Engineer: The target is a bacterial protein, or one domain of it, from the GIY-YIG nuclease family, whose members cut DNA. Its sequence: MEEIDNLFKSSKFLEGNCSGIYFLFDGNELVYIGKGWNCLLRIAEHTRKDSDKKFTSWNYISINDINEYNRIEKELIKKHNPKYNKTHNNQKDTIQ
The binder is a nanobody, numbered straight along the chain. Its starting sequence: EVQLVESGGGLVQAGGSLRLSCVASGIDVGIIAIAWYRQPPGNERDWVATILRDITTYADSVKGRFTVSRDNAKNTLYLQMNSLEPEDTATYYCWDNNRQIWGQGTLVTVSS

Predicted structure:
């Protein structure tokens, strides 16, 4: 899994073309699913604020249509039920 | 160096099926976010489906007809396309979301 250094090398971070759904993993376990128009910013917030979420890696998928990624995020949370989504601890991931 | 090579495109009649392959080198398809996109003639590339680990997602236009999967032993991503329609005619591309690398594409033509 690529590290934060790849985040800064990615043209998507600079261009802001990374809307969609992001994932936090602890080893092999999917522990959180979130969404946003800038998934890389959302992921970075989880790494910099000493979040109460423990994770060792992350990734995201690009989906440009907000209605699509809103729907798909809900479907994925229902399907995978990650432990940090059960608490509804997602104030930083609400719509901005 | 990372490379993605698509294959399996061709001419198929409407209602038919086709399976595309994307063979990766220099990366492990089991741990990256990798996607299929398609570009209809004269149009922009449209997202089709993404696989990340065991997580699969689909655009509404293909949900229920297309299935993405992978074979880690062959380091290969597949797109199974069923119930094909002329509107599915496009060049299909494999895309590494993490590295923003495209394959060269494989042409699918669906005739009525």
């Amino acid at each position: 899994m690529e590290e934060i250094d790849n985040l800064f090398k990615s043209s998507k971070f600079l261009e802001g073309n990374c809307s969609g759904i992001y994932f936090l993993f602890d080893g092999n376990e999917l522990v959180y699913i979130g969404k946003g128009w800038n998934c890389l910013l959302r992921i970075a917030e989880h790494t910099r604020k000493d979040s109460d979420k423990k994770f060792t890696s992350w990734n995201y998928i690009s989906i440009n249509d907000i209605n699509e990624y809103n729907r798909i995020e809900k479907e994925l949370i229902k399907k995978h039920n990650p432990k940090y989504n059960k608490t509804h601890n997602n104030q930083k991931d609400t719509i901005q | 160096e990372v490379q993605l090579v698509e294959s399996g495109g061709g001419l198929v009649q409407a209602g038919g099926s086709l399976r595309l392959s994307c063979v990766a080198s220099g990366i492990d398809v089991g741990i990256i976010a990798i996607a299929w996109y398609r570009q209809p003639p004269g149009n922009e590339r449209d997202w089709v489906a993404t696989i990340l680990r065991d997580i699969t997602t689909y655009a509404d236009s293909v949900k229920g007809r297309f299935t993405v999967s992978r074979d880690n032993a062959k380091n290969t991503l597949y797109l199974q396309m069923n119930s094909l329609e002329p509107e599915d005619t496009a060049t299909y591309y494999c895309w590494d979301n993490n590295r923003q690398i495209w394959g060269q594409g494989t042409l699918v033509t669906v005739s009525s």
What does the site look like?

Analyst: It is greasy in the middle and charged at the rim. The target's strands offer F23, F25, L30, N59, Y60, I61 and S62. Its helices add I72 and L76, along with charged K12, E68, R71 and E75. Everything here, poses and rankings alike, is computed; no assay stands behind it, and whether any of these designs binds is unknown.

Engineer: How does the starting nanobody sit there?

Analyst: In the model, CDR2 covers the greasy part: L52 lies against the target's F23, N59 and I61, I55 against F23 and L76, and T57 against I61, I72 and L76. R53 rests on F25. In CDR3, N97 hydrogen-bonds to Y60 and S62, N98 to N59, and Q100 touches K12. Framework residues D60 and K63 form salt bridges with R71 and E75.

Engineer: The first mutant is L52R+Y58E, two CDR2 swaps that each bring in a charge. How does it fare?

Analyst: It ranks far worse than the start, and the prediction no longer settles on a reliable pose. L52 had been lying against F23, N59 and I61, while Y58 made only slight contact with I72. A likely reason is that a charged arginine suits that greasy patch poorly, but the swaps came together, so the blame can't be divided. The start remains the running best.

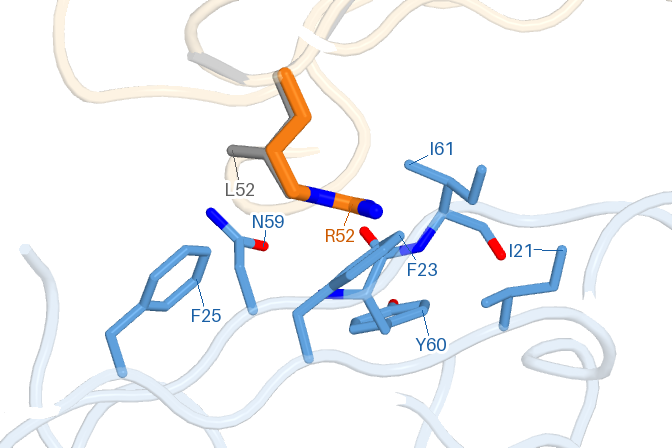
L52R, with the old side chain in gray, the new one in orange and target residues F23, F25, N59 and I61 among those in blue. Each close-up shows one of several predicted models, with close polar atoms joined by dashes; the text goes by what most predictions agree on, which may be fewer bonds.

Engineer: Next is N97W+N98Y, which puts two large aromatic residues side by side in CDR3. Better or worse?

Analyst: Far behind in the prediction, again without a pose to trust. Both asparagines had been hydrogen-bonding, N97 to Y60's backbone and to S62, N98 to N59. Perhaps the bulky aromatics can't replace those small polar groups, though the pair doesn't show which swap hurts more. The running best stays.

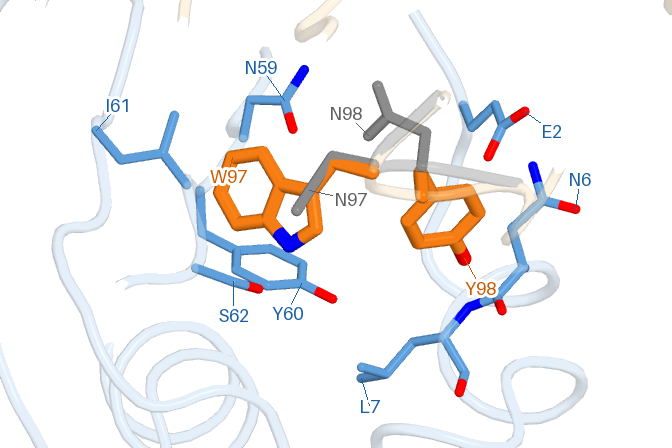
N97W and N98Y, with target residues N59, Y60, I61 and S62 among those drawn.

Engineer: Now a small one, V29I in CDR1, which adds a single carbon group. Does it register?

Analyst: It ranks better than the start and becomes the running best. The contacts don't explain why: neither V29 nor I29 has a steady contact with the target. Any benefit would have to be indirect, and the model doesn't reveal it.

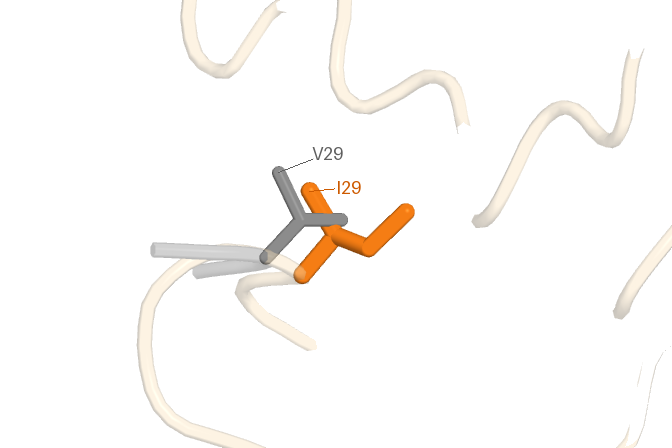
V29I in CDR1, with no target residue close enough to be drawn.

Engineer: Back to CDR3, with position 97 alone this time: N97L, a greasy side chain of similar size. What happens?

Analyst: This mutant ranks far worse, and its pose is unreliable. In the running best, N97 hydrogen-bonds to S62 and to the backbone of Y60 and S62. Leucine's side chain can't hydrogen-bond at all, which probably accounts for much of the drop. V29I alone is still carried forward.

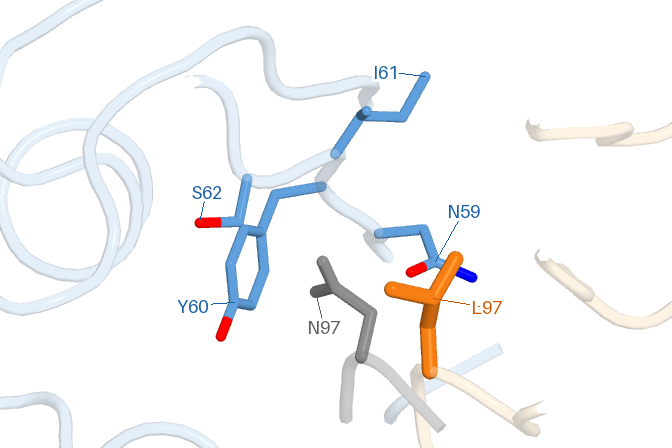
N97L, with target residues N59, Y60, I61 and S62.

Engineer: L52I keeps CDR2 greasy at position 52 and changes only the side chain's shape. Does that pass?

Analyst: No, it comes out behind, though not drastically. I52 still touches F23, N59 and I61 and even reaches F25, while the neighbouring I55 gains F25 and L30. Over in CDR3, however, N97 loses its hydrogen bonds to S62. The shape of the side chain may matter here as well as its greasiness. The running best is unchanged.

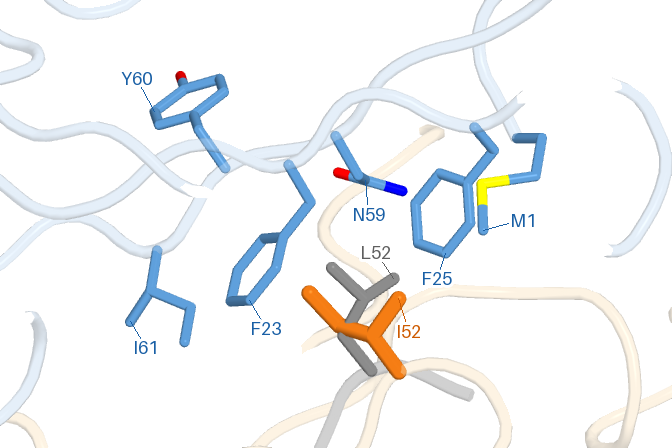
L52I, with target residues F23, F25, N59 and I61 among those drawn.

Engineer: One position along in CDR2, R53V trades a long charged side chain for a short greasy one. The target's phenylalanines are close by. Does valine suit them?

Analyst: Not in the prediction, where it ranks far worse. R53 lies against F25 and hydrogen-bonds to the target's S57. V53 does touch both F23 and F25, but the whole nanobody takes up a different pose. Valine's side chain has no way to make the hydrogen bond, which may be part of the loss. R53 stays.

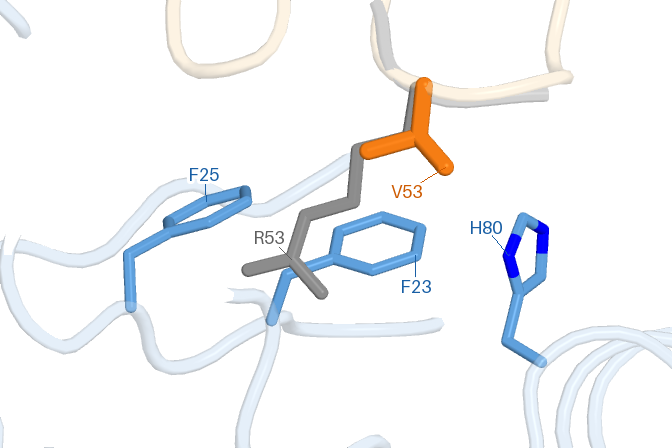
R53V, with target residues F23, F25 and H80.

Engineer: N98Q in CDR3 keeps the same chemical group on a slightly longer side chain. Is that close enough?

Analyst: Apparently not; the mutant ranks worse. N98 hydrogen-bonds to N59, whereas Q98 only grazes it. N97 picks up contact with Y60 but drops its bond to S62's backbone, and L52 loses I61. The extra length is the likeliest culprit, since the chemistry is otherwise the same. The running best holds.

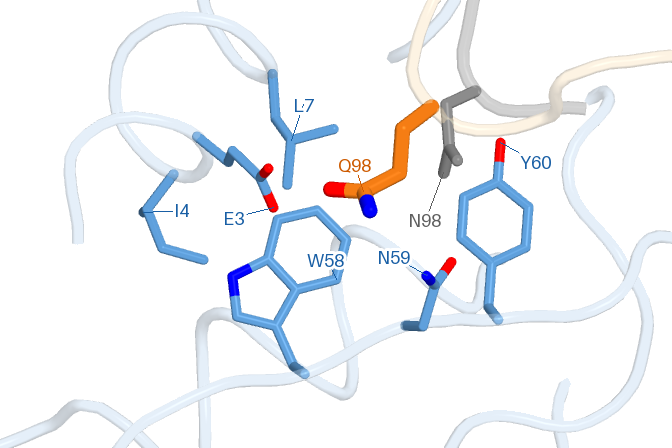
N98Q, with target residues N59 and Y60 among those drawn.

Engineer: And R53N, polar like arginine but shorter and uncharged?

Analyst: It comes out behind, by less than valine did at this position. N53 makes only slight contact with M1 and F25, and the hydrogen bond to S57 is gone. CDR1's I31 gains a backbone-to-backbone hydrogen bond with M1, which doesn't make up the difference. Asparagine is probably too short to do arginine's job. R53 is kept.

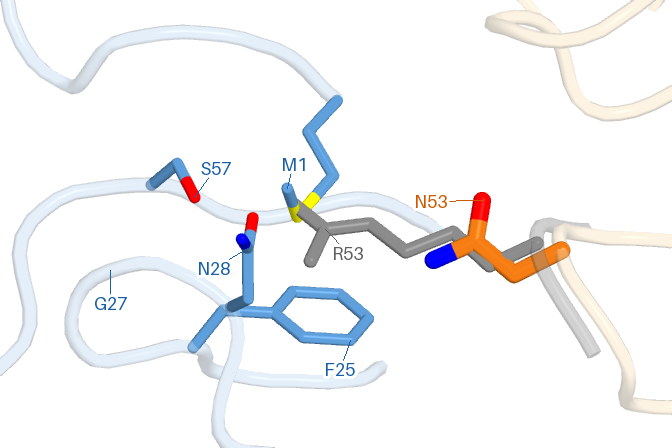
R53N, with target residues M1, F25, G27, N28 and S57.

Engineer: L52W goes the other way from isoleucine at position 52, to a large aromatic. Does the greasy patch welcome it?

Analyst: It ranks worse. W52 reaches F23, F25 and N59 but gives up I61, and D60's backbone gains a hydrogen bond to E68. Tryptophan may simply be too big to fit as leucine does. L52 remains in the running best.

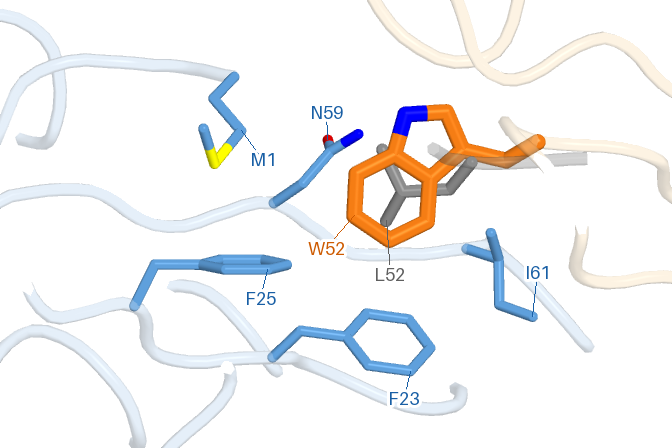
L52W, with target residues M1, F23, F25, N59 and I61.

Engineer: At the edge of CDR3, Q100E puts a negative charge near the target's positive K12. Does opposite charge pay?

Analyst: It ranks about level with the running best, so it isn't adopted. E100 keeps Q100's contact with K12 and adds a salt bridge. One plausible reading is that a charge pair at the rim, exposed to water, gains little overall.

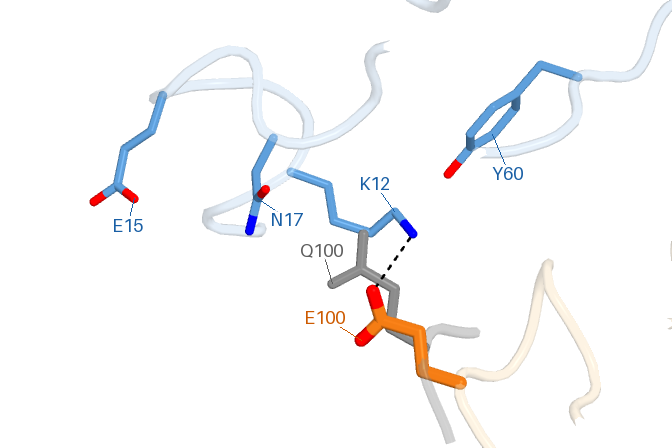
Q100E, with target residues K12, E15, N17 and Y60.

Engineer: Position 97 again, now N97Q: the same amide group, one carbon further out. How does it do?

Analyst: It ranks better and becomes the running best, which now carries V29I+N97Q. Q97 still hydrogen-bonds to the backbone of Y60 and S62, and it also lies along Y60, I61 and S62. The cost is N98's hydrogen bond to N59. The longer side chain seems to add surface contact without giving up polarity.

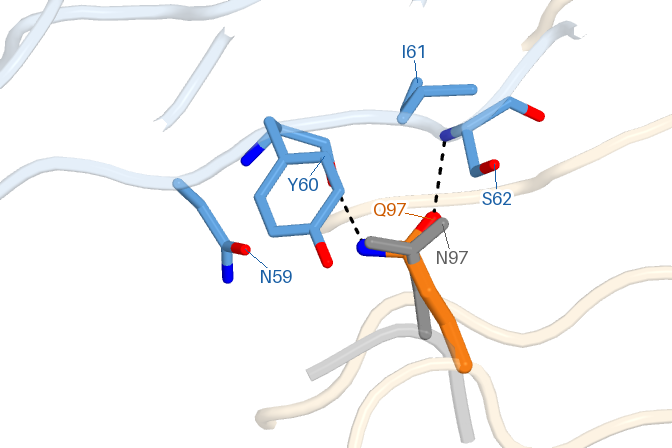
N97Q, with target residues N59, Y60, I61 and S62.

Engineer: Y58Q removes an aromatic ring from the end of CDR2. Is the ring missed?

Analyst: Hardly; the mutant ranks level. Position 58 meets the target through its own backbone, with a hydrogen bond to R71, and that bond is there both before and after. A side-chain swap would be expected to matter little in that case. Y58 stays.

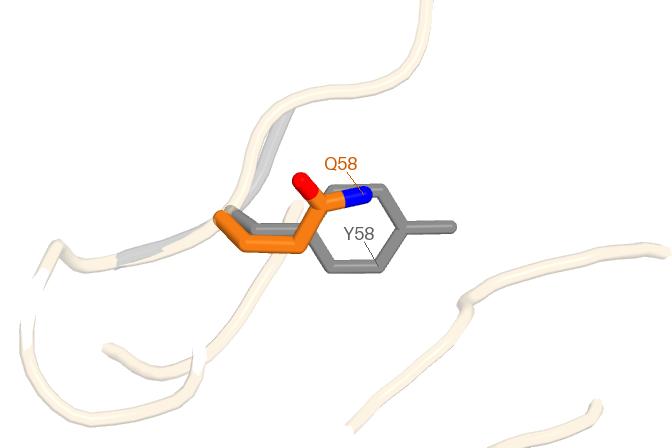
Y58Q, with no target residue close enough to be drawn.

Engineer: Then T56R+Q97R, one arginine in CDR2 and one in CDR3. What do two positive charges do?

Analyst: They put the mutant far behind, with no dependable pose. T56 had made only slight contact with L76, while Q97 had its hydrogen bonds and its contacts along Y60, I61 and S62. Losing Q97 looks the more costly, but this pair can't prove it. The running best stands.

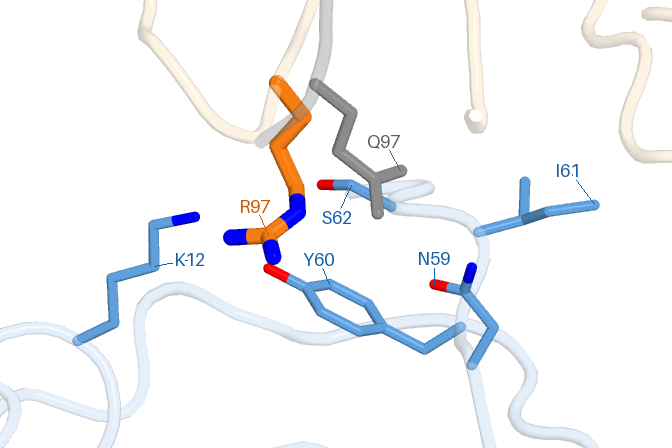
Q97R, with target residues K12, N59, Y60, I61 and S62.

Engineer: So take Q97R by itself. Does it recover?

Analyst: It doesn't: this one also ranks far worse and leaves the pose unreliable. That makes R97 enough to cause a large loss on its own, whatever T56R adds. Arginine can hydrogen-bond, so its charge or its extra bulk is the likelier problem. Q97 is retained.

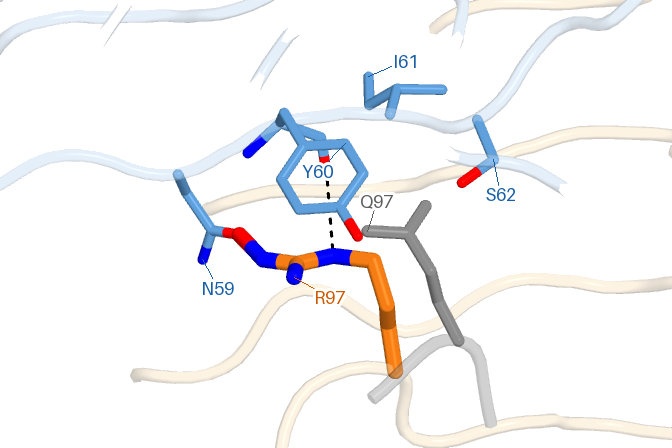
Q97R, with target residues N59, Y60, I61 and S62.

Engineer: Q97L+Q100Y makes CDR3 greasier at one position and aromatic at another. Any gain?

Analyst: None; it ranks far worse, and the pose is again not one to rely on. Q97 was the busy residue, while Q100 had only a light touch on K12. Leucine's lack of hydrogen bonding is a fair suspect, as it was when L97 replaced asparagine, but Y100 hasn't been tested apart from it. The running best is unchanged.

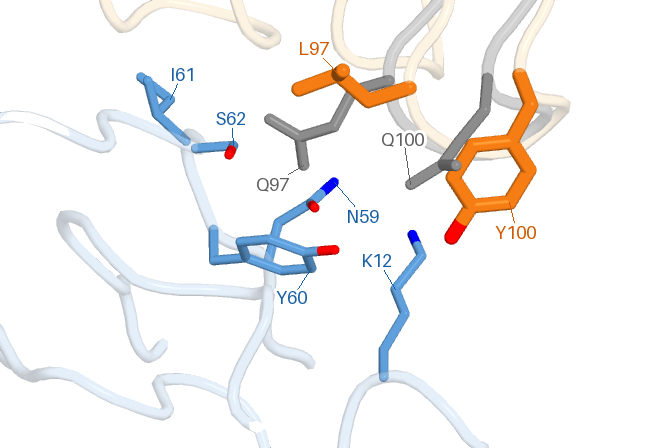
Q97L and Q100Y, with target residues K12, N59, Y60, I61 and S62.

Engineer: A59W puts a very large side chain where CDR2 has a tiny one. Does the added surface help?

Analyst: It makes no real difference to the ranking. A59 only brushes E68 and R71, whereas W59 lies firmly against E68. Since E68 is charged, it may offer an aromatic ring little reward. A59 stays.

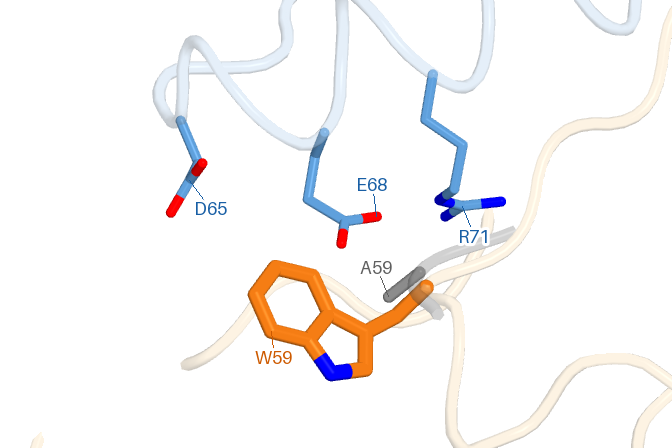
A59W, with target residues D65, E68 and R71.

Engineer: A33P+T57V pairs a proline in CDR1 with a greasier residue in CDR2. Where does that land?

Analyst: Ahead: it ranks better, and both swaps join V29I+N97Q in the running best. A33 had a slight contact with Y60, while P33 sits against N59. T57 touched I72 and L76, and V57 touches those plus I61. Greasy valine suits greasy neighbours, but the swaps were never separated, so the credit is shared.

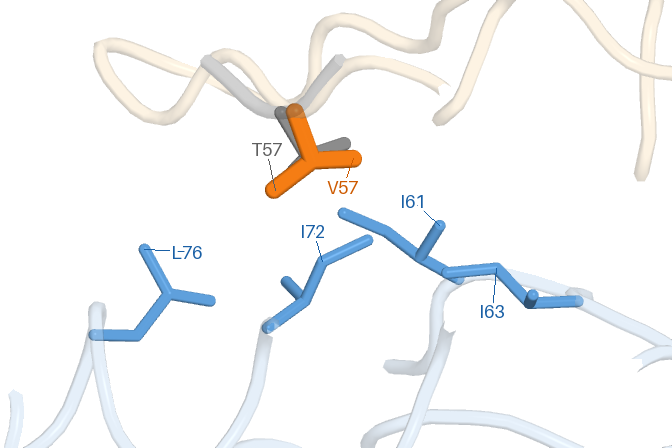
T57V, with target residues I61, I63, I72 and L76.

Engineer: I55L, another greasy-for-greasy swap in CDR2. Does shape matter here as it seemed to at 52?

Analyst: Not noticeably, since the mutant ranks about the same. I55 touches F23 and L76; L55 keeps F23 and exchanges L76 for H80. One contact replaces another, which fits the flat result. I55 stays.

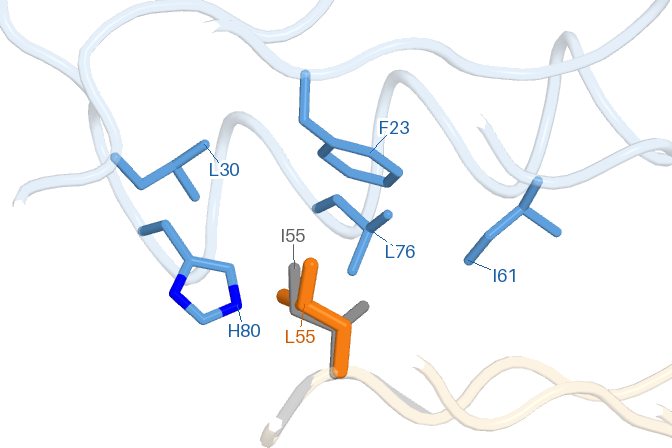
I55L, with target residues F23, L30, I61, L76 and H80.

Engineer: Which design is the overall best, then?

Analyst: The one carrying V29I+A33P+T57V+N97Q, predicted to be far better than the start, with a confident modelled interface. Its sequence: EVQLVESGGGLVQAGGSLRLSCVASGIDIGIIPIAWYRQPPGNERDWVATILRDITVYADSVKGRFTVSRDNAKNTLYLQMNSLEPEDTATYYCWDQNRQIWGQGTLVTVSS

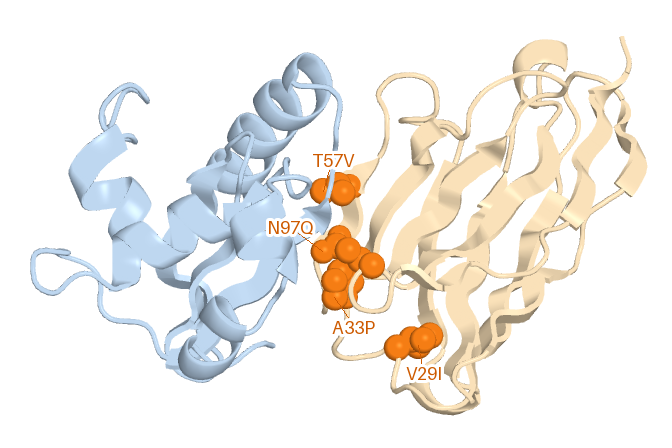
The whole final complex, with the target in pale blue, the binder in pale orange and the side chains that differ from the start as orange spheres.

Engineer: What does this target want from a binder?

Analyst: The predictions favor a greasy CDR2 set against F23, I61, I72 and L76. Position 52 wants leucine: isoleucine and tryptophan both rank worse, and arginine fails in company with Y58E. Position 55 accepts isoleucine or leucine. Valine at 57 looks favorable, though it arrived with A33P.

Engineer: And the polar positions?

Analyst: Position 97 is the most sensitive. It wants an uncharged side chain that can hydrogen-bond to the backbone of Y60 and S62 while lying along that strand. Glutamine beats asparagine there; leucine and arginine each rank far worse alone, and tryptophan fails alongside N98Y. R53 should stay long and polar, as valine and asparagine both lose ground. N98 is better than glutamine, but that was tested before Q97 arrived; in the final model N98 hydrogen-bonds to E2 instead of N59.

Engineer: Where is there freedom, and what should be avoided?

Analyst: Y58Q, A59W and Q100E change little, so the rim looks tolerant of those swaps. D60 and K63 keep their salt bridges with R71 and E75 in the final model, and it seems sensible to leave them, though neither was tested. V29I helps for reasons the contacts don't show. Above all, avoid arginine or leucine at 97, and don't assume that more contact at 52 or a new salt bridge at 100 means a better predicted binder.